# Side-chain swaps in a minibinder against cytidine deaminase

The target is a vertebrate cytidine deaminase, a zinc enzyme that converts cytidine to uridine.

Target sequence: MEDTRNQNMQPGLEDRVVKALIQRSQKAKDFAYCPYSKFRVGAAVLTVDGSFFTGCNVENAASNLGICAERVALSKAVSEGHQRFKAIAIASDLKDDFISPCGGCRQFLIEFGSQWNVYLTKPDGSHRCMAVEALLPAAFTPEDIQKEKKEEEKAQSVEHNS

Starting minibinder, 94 residues: SSYSKALEEKLKGVLKDILKNKSVELEFELKDDEYEIEFSFKNGSPRIAFIPKEDAEELVEIYEKEGLEAAKQFFINNADAAGVSVETMIKKNQ

A model of the two together, with the target as the first chain:
């Protein structure tokens, strides 16, 4: 009975919600602007209040100005006042591999929490679910900023009288 | 089919009344005898709900015979929303 309680305390999304999230990420992929790489990526994020936001990659001739699908979806959600998320699904045209976000997108995801879920998908709808923290071990986080502020306060008080 | 399209058109009317929102766009997809309904709001975020086809049929009948408040309560009790309760979805999008 105790093991059942622990399993029930950490439910993932229902299967039909996961499928709906993945489907929306796949639809978003169709709008990708990727003339340079020809690599389409779509993303769909579900907020804690039940809203869906989608995005696709938008490339630029100056490659450092490109925006990944994950960041488009999250930025749209934040621009509508959402800062807490249940899950994100990421879709691409890769048939043989689960799509993996780049390092910058991983850092962008963890800004909004370490415990929410990422669904890395294939075109056939198969997927792999992991928590955001699993994508970026030892990430720089908002918690790390608080540790730095505490260290600065400590150092300032120690500097009194040499 | 023409029956499915007729049911979907009635559902659109009922759901717009429940939401008090004539401008919401609704798309239906029937999967395994369950409707997946996407609500696209002009000034809000898209949302998804699920209702068994049999309950969707009954929802329309309840609206026609018993009126809006009975239909709203039936929808709250017999549908599910992605990530939130149906009641919360309704409140947030009125």

The site spans a target helix carrying R16, V17, A20, Q23, R24 and K27, and a neighboring hairpin from L46 to T54 that turns at V48 and D49. The target's E80 and K86 lie nearby. The binder meets this surface mainly with three strands and a loop.

All structures and binding changes here come from computer modelling, and none has been measured. Each mutant is compared with the template, meaning the best design up to that point.

## 1. F50→H

The binder's F50, on its third strand, rests against R16 and V17 of the target helix. With F50→H, the modelled complex seems far more loosely bound, and the template stays.

The mutant has no reliable placement on the target, so its contacts cannot be read. Histidine is smaller and more polar than phenylalanine, and probably makes a poor cover for the valine and the aliphatic stem of the arginine.

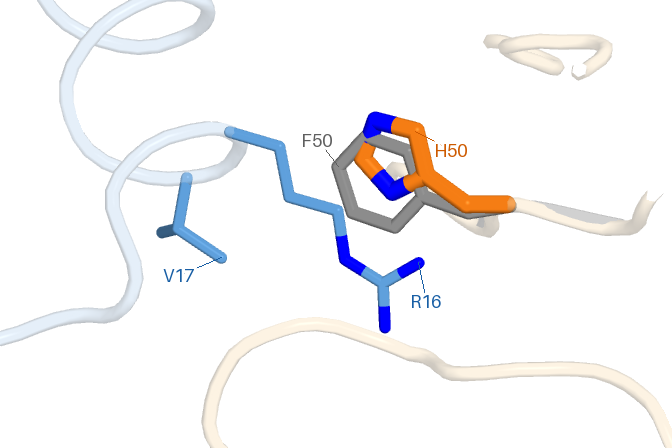
F50→H, overlaid on the earlier design's pose beside target R16 and V17, with the old side chain gray, the new one orange and target residues blue. The close-ups each come from a single predicted structure, whose polar contacts are dashed; only those that persist from model to model count as bonds in the text.

## 2. R47→Q

On the same strand, the binder's R47 forms a salt bridge with target D49, hydrogen-bonds to the D49 backbone and to S51, and lies against G50. R47→Q likely leaves complex formation about unaffected, and is not carried forward.

Glutamine gives up the salt bridge but hydrogen-bonds to the backbone of D49 and G50, still touching G50. The binder's K92 picks up a hydrogen bond to target S51. These replacements may offset the lost charge pair.

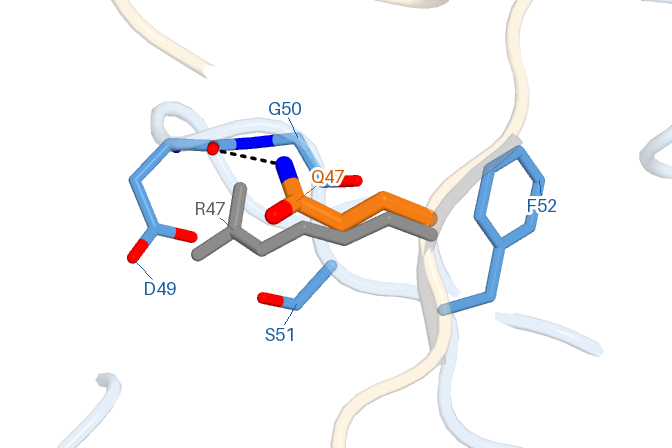
R47→Q beside target D49, G50, S51 and F52.

## 3. E36→K

The binder's E36, on the second strand, only grazes target A20 and Q23. Should E36→K be made, recognition of the target is predicted to deteriorate sharply. The template keeps its glutamate.

No trustworthy bound arrangement emerges. Charge is a plausible cause, since the swap puts a positive group opposite a helix bearing R16, R24 and K27. A residue with little direct contact can still matter electrostatically.

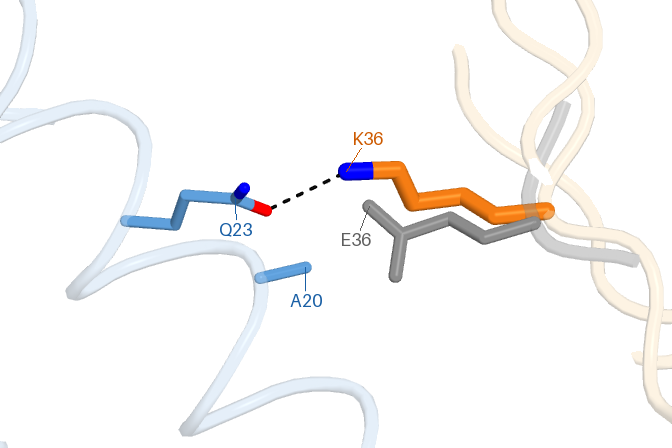
E36→K near target A20 and Q23.

## 4. G83→L

G83 sits in a binder loop and hydrogen-bonds through its backbone to target K86. For G83→L, the computed binding call is an improvement, and this mutant becomes the template.

Leucine nestles against target L46, V48, G50 and K86, apparently covering a largely nonpolar patch that glycine leaves open. That seems to outweigh the backbone hydrogen bond, which is no longer seen. Elsewhere, the binder's S45 gains a hydrogen bond to target H82, while its R47 and V84 lose touch with target G50.

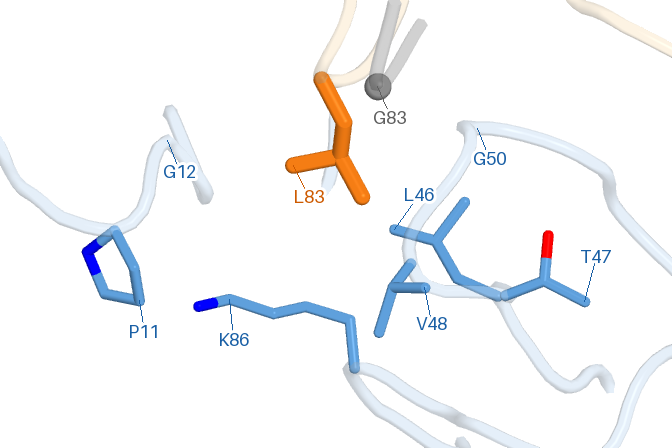
G83→L among target P11, G12, L46, T47, V48, G50 and K86.

## 5. D80→V

In the same binder loop, D80 lies against target R16 and forms a salt bridge with it. In the D80→V mutant, the binder's predicted hold on the target is weaker, so aspartate stays.

Valine makes only glancing contact with target E14 and R16. The likely cost is the charge pair, with too little nonpolar contact gained in exchange.

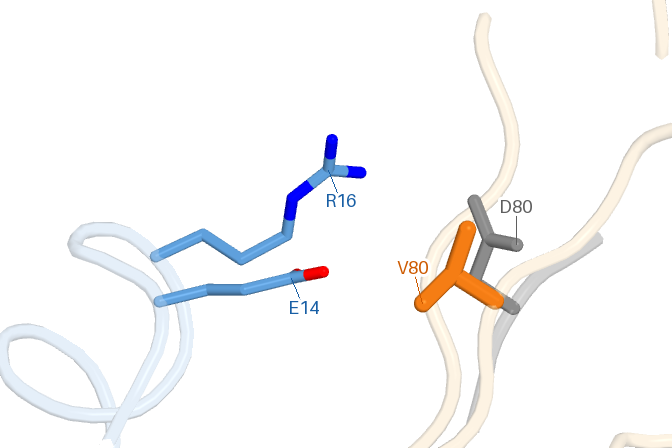
D80→V near target E14 and R16.

## 6. A82→D

The binder's A82, also in this loop, tucks against target V17 and F52. With A82→D, the complex seems much more loosely bound in the model, and the swap is dropped.

The mutant cannot be positioned with any certainty. Aspartate would bring a charge between hydrophobic side chains, where it would probably shed water without finding a partner. An acid that suits the binder's position 80 appears unwelcome just two residues along.

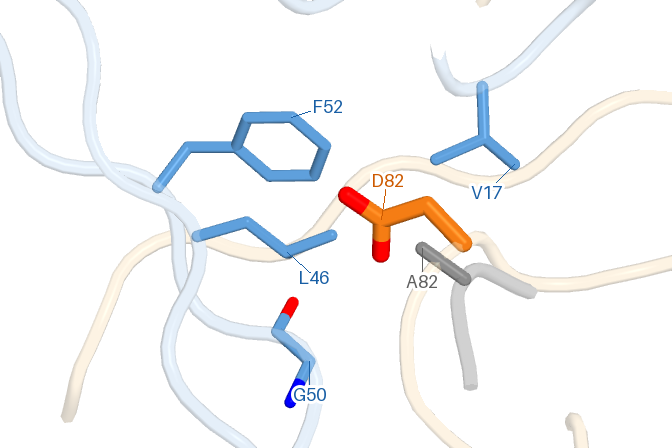
A82→D, overlaid on the earlier design's pose, with target V17, L46, G50 and F52.

## 7. E36→F

In the current template, which carries L83, the binder's E36 forms a salt bridge with target R24. E36→F likely disfavors complex formation, and the template is unchanged.

The ring lies along target R16, K19 and A20. The binder also gains salt bridges from its E27 to target K27 and from its D32 to target K19, and its F50 reaches target A20. These additions evidently fail to compensate, which suggests that an acid near R24 is worth more than extra contact surface.

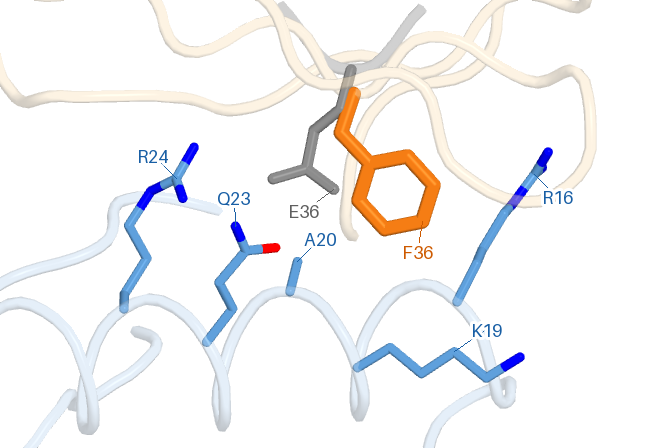
E36→F along target R16, K19, A20, Q23 and R24.

## 8. R47→Y

The binder's R47 now concentrates on target D49, with a salt bridge, a hydrogen bond to its backbone and close contact. Should R47→Y be made, recognition of the target is expected to continue essentially unaltered. Arginine stays in the template.

Tyrosine hydrogen-bonds to D49 and rests on target G50 and S51. Contact between the ring and the hairpin seems to be a fair trade for the salt bridge.

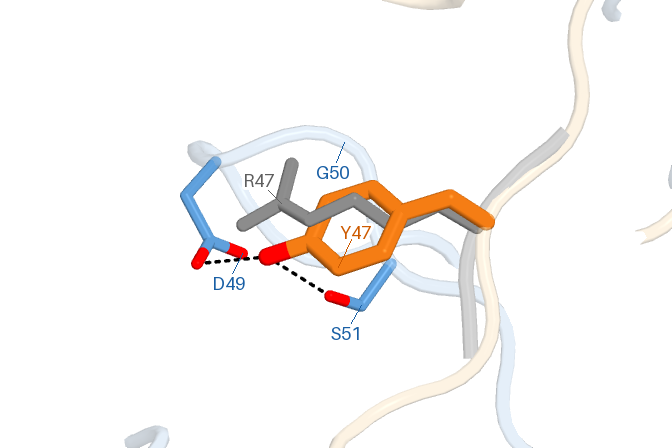
R47→Y beside target D49, G50 and S51.

## 9. R47→Q

Glutamine now replaces the binder's R47 in the L83 template, where the arginine is paired with target D49. The predicted binding call for R47→Q is weakened relative to the template, and the swap is set aside.

Glutamine makes only a hydrogen bond to target S51, without the bonds to the D49 and G50 backbone it formed in mutant 2. That may be why a swap that was neutral there is costly here. An outcome on one template need not transfer to another.

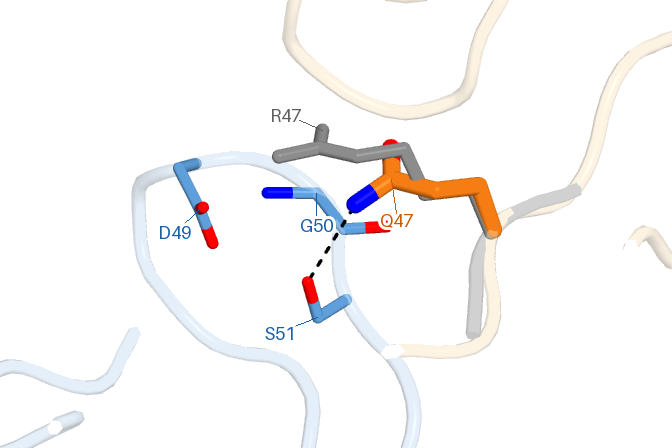
R47→Q near target D49, G50 and S51.

## 10. E36→I

This swap puts a branched hydrophobic side chain in place of the binder's E36, the salt-bridge partner of target R24. In the E36→I mutant, the computed hold on the target is weaker, and glutamate is retained.

Isoleucine just brushes target A20 and Q23. The binder's K31 loses its hydrogen bond to Q23, while its S45 gains one to target E80. Charge offers a consistent reading of position 36: both neutral replacements do worse than glutamate, and the positive one does far worse.

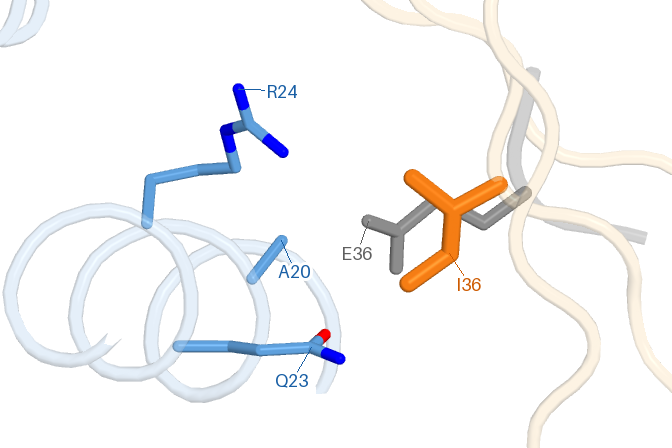
E36→I near target A20, Q23 and R24.

## 11. R47→W

Tryptophan replaces the binder's R47, which bonds to both the side chain and the backbone of target D49. With R47→W, the predicted complex seems more tightly bound. This mutant, carrying W47 and L83, becomes the template.

The contacts do not explain the gain: the bonds to D49 disappear, and the indole only skims target G50 and F52. Taken with the tyrosine mutant, the result suggests that an aromatic ring can stand in for the positive charge here.

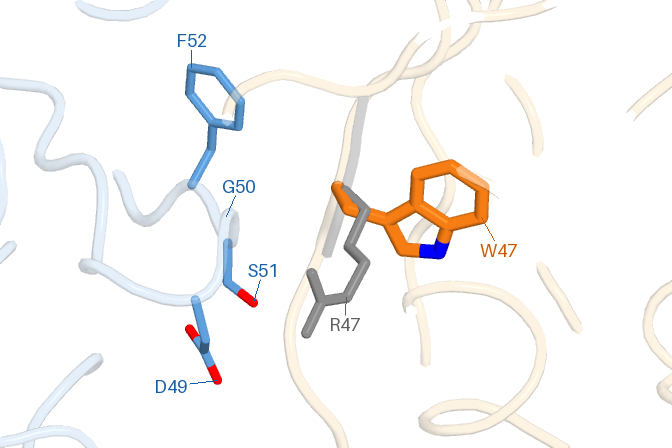
R47→W beside target D49, G50, S51 and F52.

## 12. S45→R

The binder's S45, on the third strand, touches target F53 and hydrogen-bonds to target H82. S45→R likely disfavors complex formation strongly, so serine stays.

Arginine loses the hydrogen bond and makes only faint contact with target F53 and E80, forming no salt bridge with that acid. The binder's P46 gains contact with target F52, and its W47 with D49 and G50, to no net benefit. The long side chain may fit poorly where serine sits comfortably.

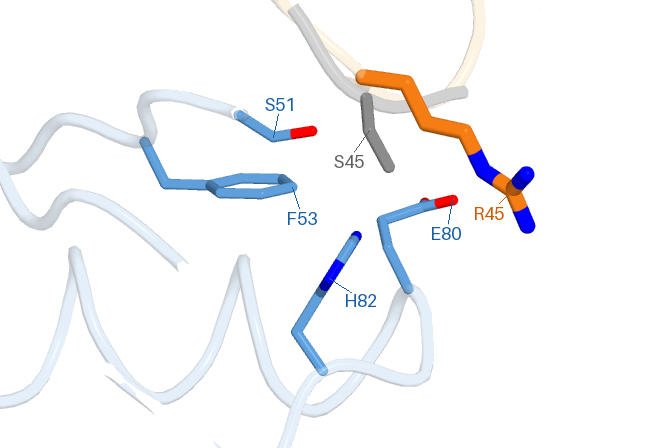
S45→R among target S51, F53, E80 and H82.

## 13. S45→Y

Tyrosine keeps a hydroxyl at the binder's position 45, where serine meets target F53 and H82. Should S45→Y be made, modelled recognition of the target will deteriorate greatly. The template again stands.

The ring contacts target F53 and E80 and hydrogen-bonds to the E80 backbone, but the bond to H82 is gone. The binder's W47 settles against target D49 and G50, while its P46 loses contact with F53. Since two chemically different large residues both fare badly, size is a likely problem, perhaps because it disturbs how the strand seats.

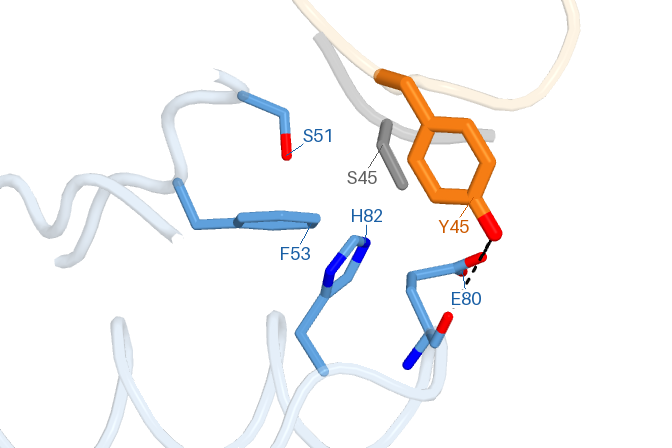
S45→Y among target S51, F53, E80 and H82.

## 14. L83→F

The binder's L83 occupies the patch formed by target L46, V48, G50 and K86. For L83→F, the computed binding call is much weakened, and leucine remains.

The model finds no dependable way to seat this mutant. Leucine outperforms both glycine and phenylalanine, so the patch seems to reward a hydrophobic group of limited size. A broad, rigid ring probably does not fit.

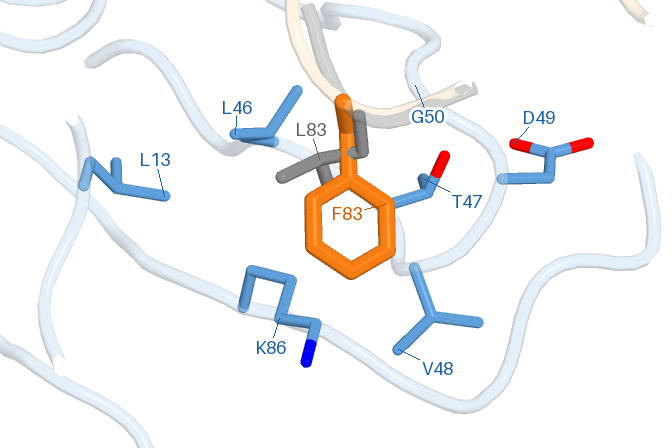
L83→F among target L13, L46, T47, V48, D49, G50 and K86.

## 15. P46→I

The binder's P46, on the third strand, makes a backbone-to-backbone hydrogen bond with target F52 and leans against F53. In the P46→I mutant, the predicted hold on the target is stronger, and the swap joins the template.

Isoleucine keeps the backbone bond and lies against F52 itself. The binder's E38 gains a salt bridge to target K27, and its N43 touches and hydrogen-bonds to target E80, although the bond from S45 to target H82 is lost. A β-branched residue suits a strand better than proline does, which may help the binder align with the hairpin.

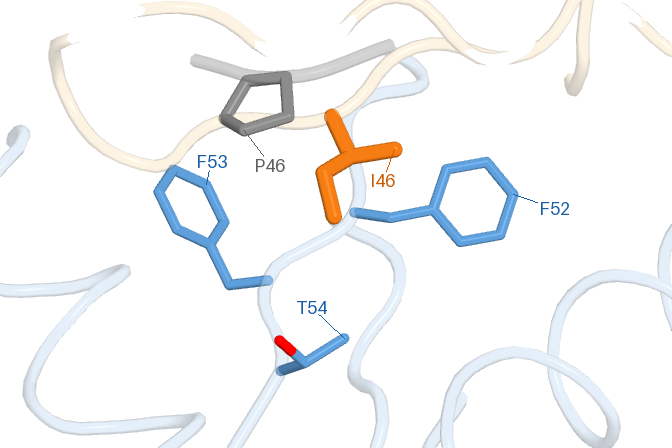
P46→I beside target F52, F53 and T54.

## The best design and what the target wants

The best design carries P46→I/R47→W/G83→L. It is predicted to bind far better than the starting design, with a confidently modelled interface.

Final sequence: SSYSKALEEKLKGVLKDILKNKSVELEFELKDDEYEIEFSFKNGSIWIAFIPKEDAEELVEIYEKEGLEAAKQFFINNADAALVSVETMIKKNQ

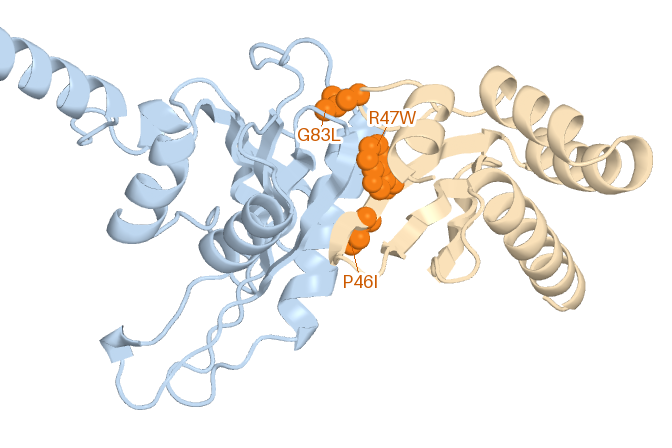
The final complex, with the target pale blue, the binder pale orange and the side chains that differ from the start shown as orange spheres.

The predictions favor a hydrophobic center. The binder's F50 covers target R16 and V17, its I48 meets R24 and F52, and its A82 meets V17 and F52. A medium-sized aliphatic residue, L83, fills the patch around target L46 and V48.

Along the hairpin, they favor a strand-forming isoleucine at binder position 46, backbone-bonded to target F52, with a small serine before it and tryptophan after it. In the final model, W47 lies against target D49, G50 and S51, and the binder's K92 supplies the salt bridge to D49.

Facing the basic helix, they favor acids. The binder's E34 and D80 pair with target R16, its E36 and E38 with R24, and its E27 and E38 with K27. Of these, only E36 and D80 are probed by swaps.

In the binder, the predictions argue against removing those two acids, and especially against reversing the charge at 36. They also disfavor polar or charged residues at 50 and 82, bulky side chains at 45, and a ring as large as phenylalanine at 83.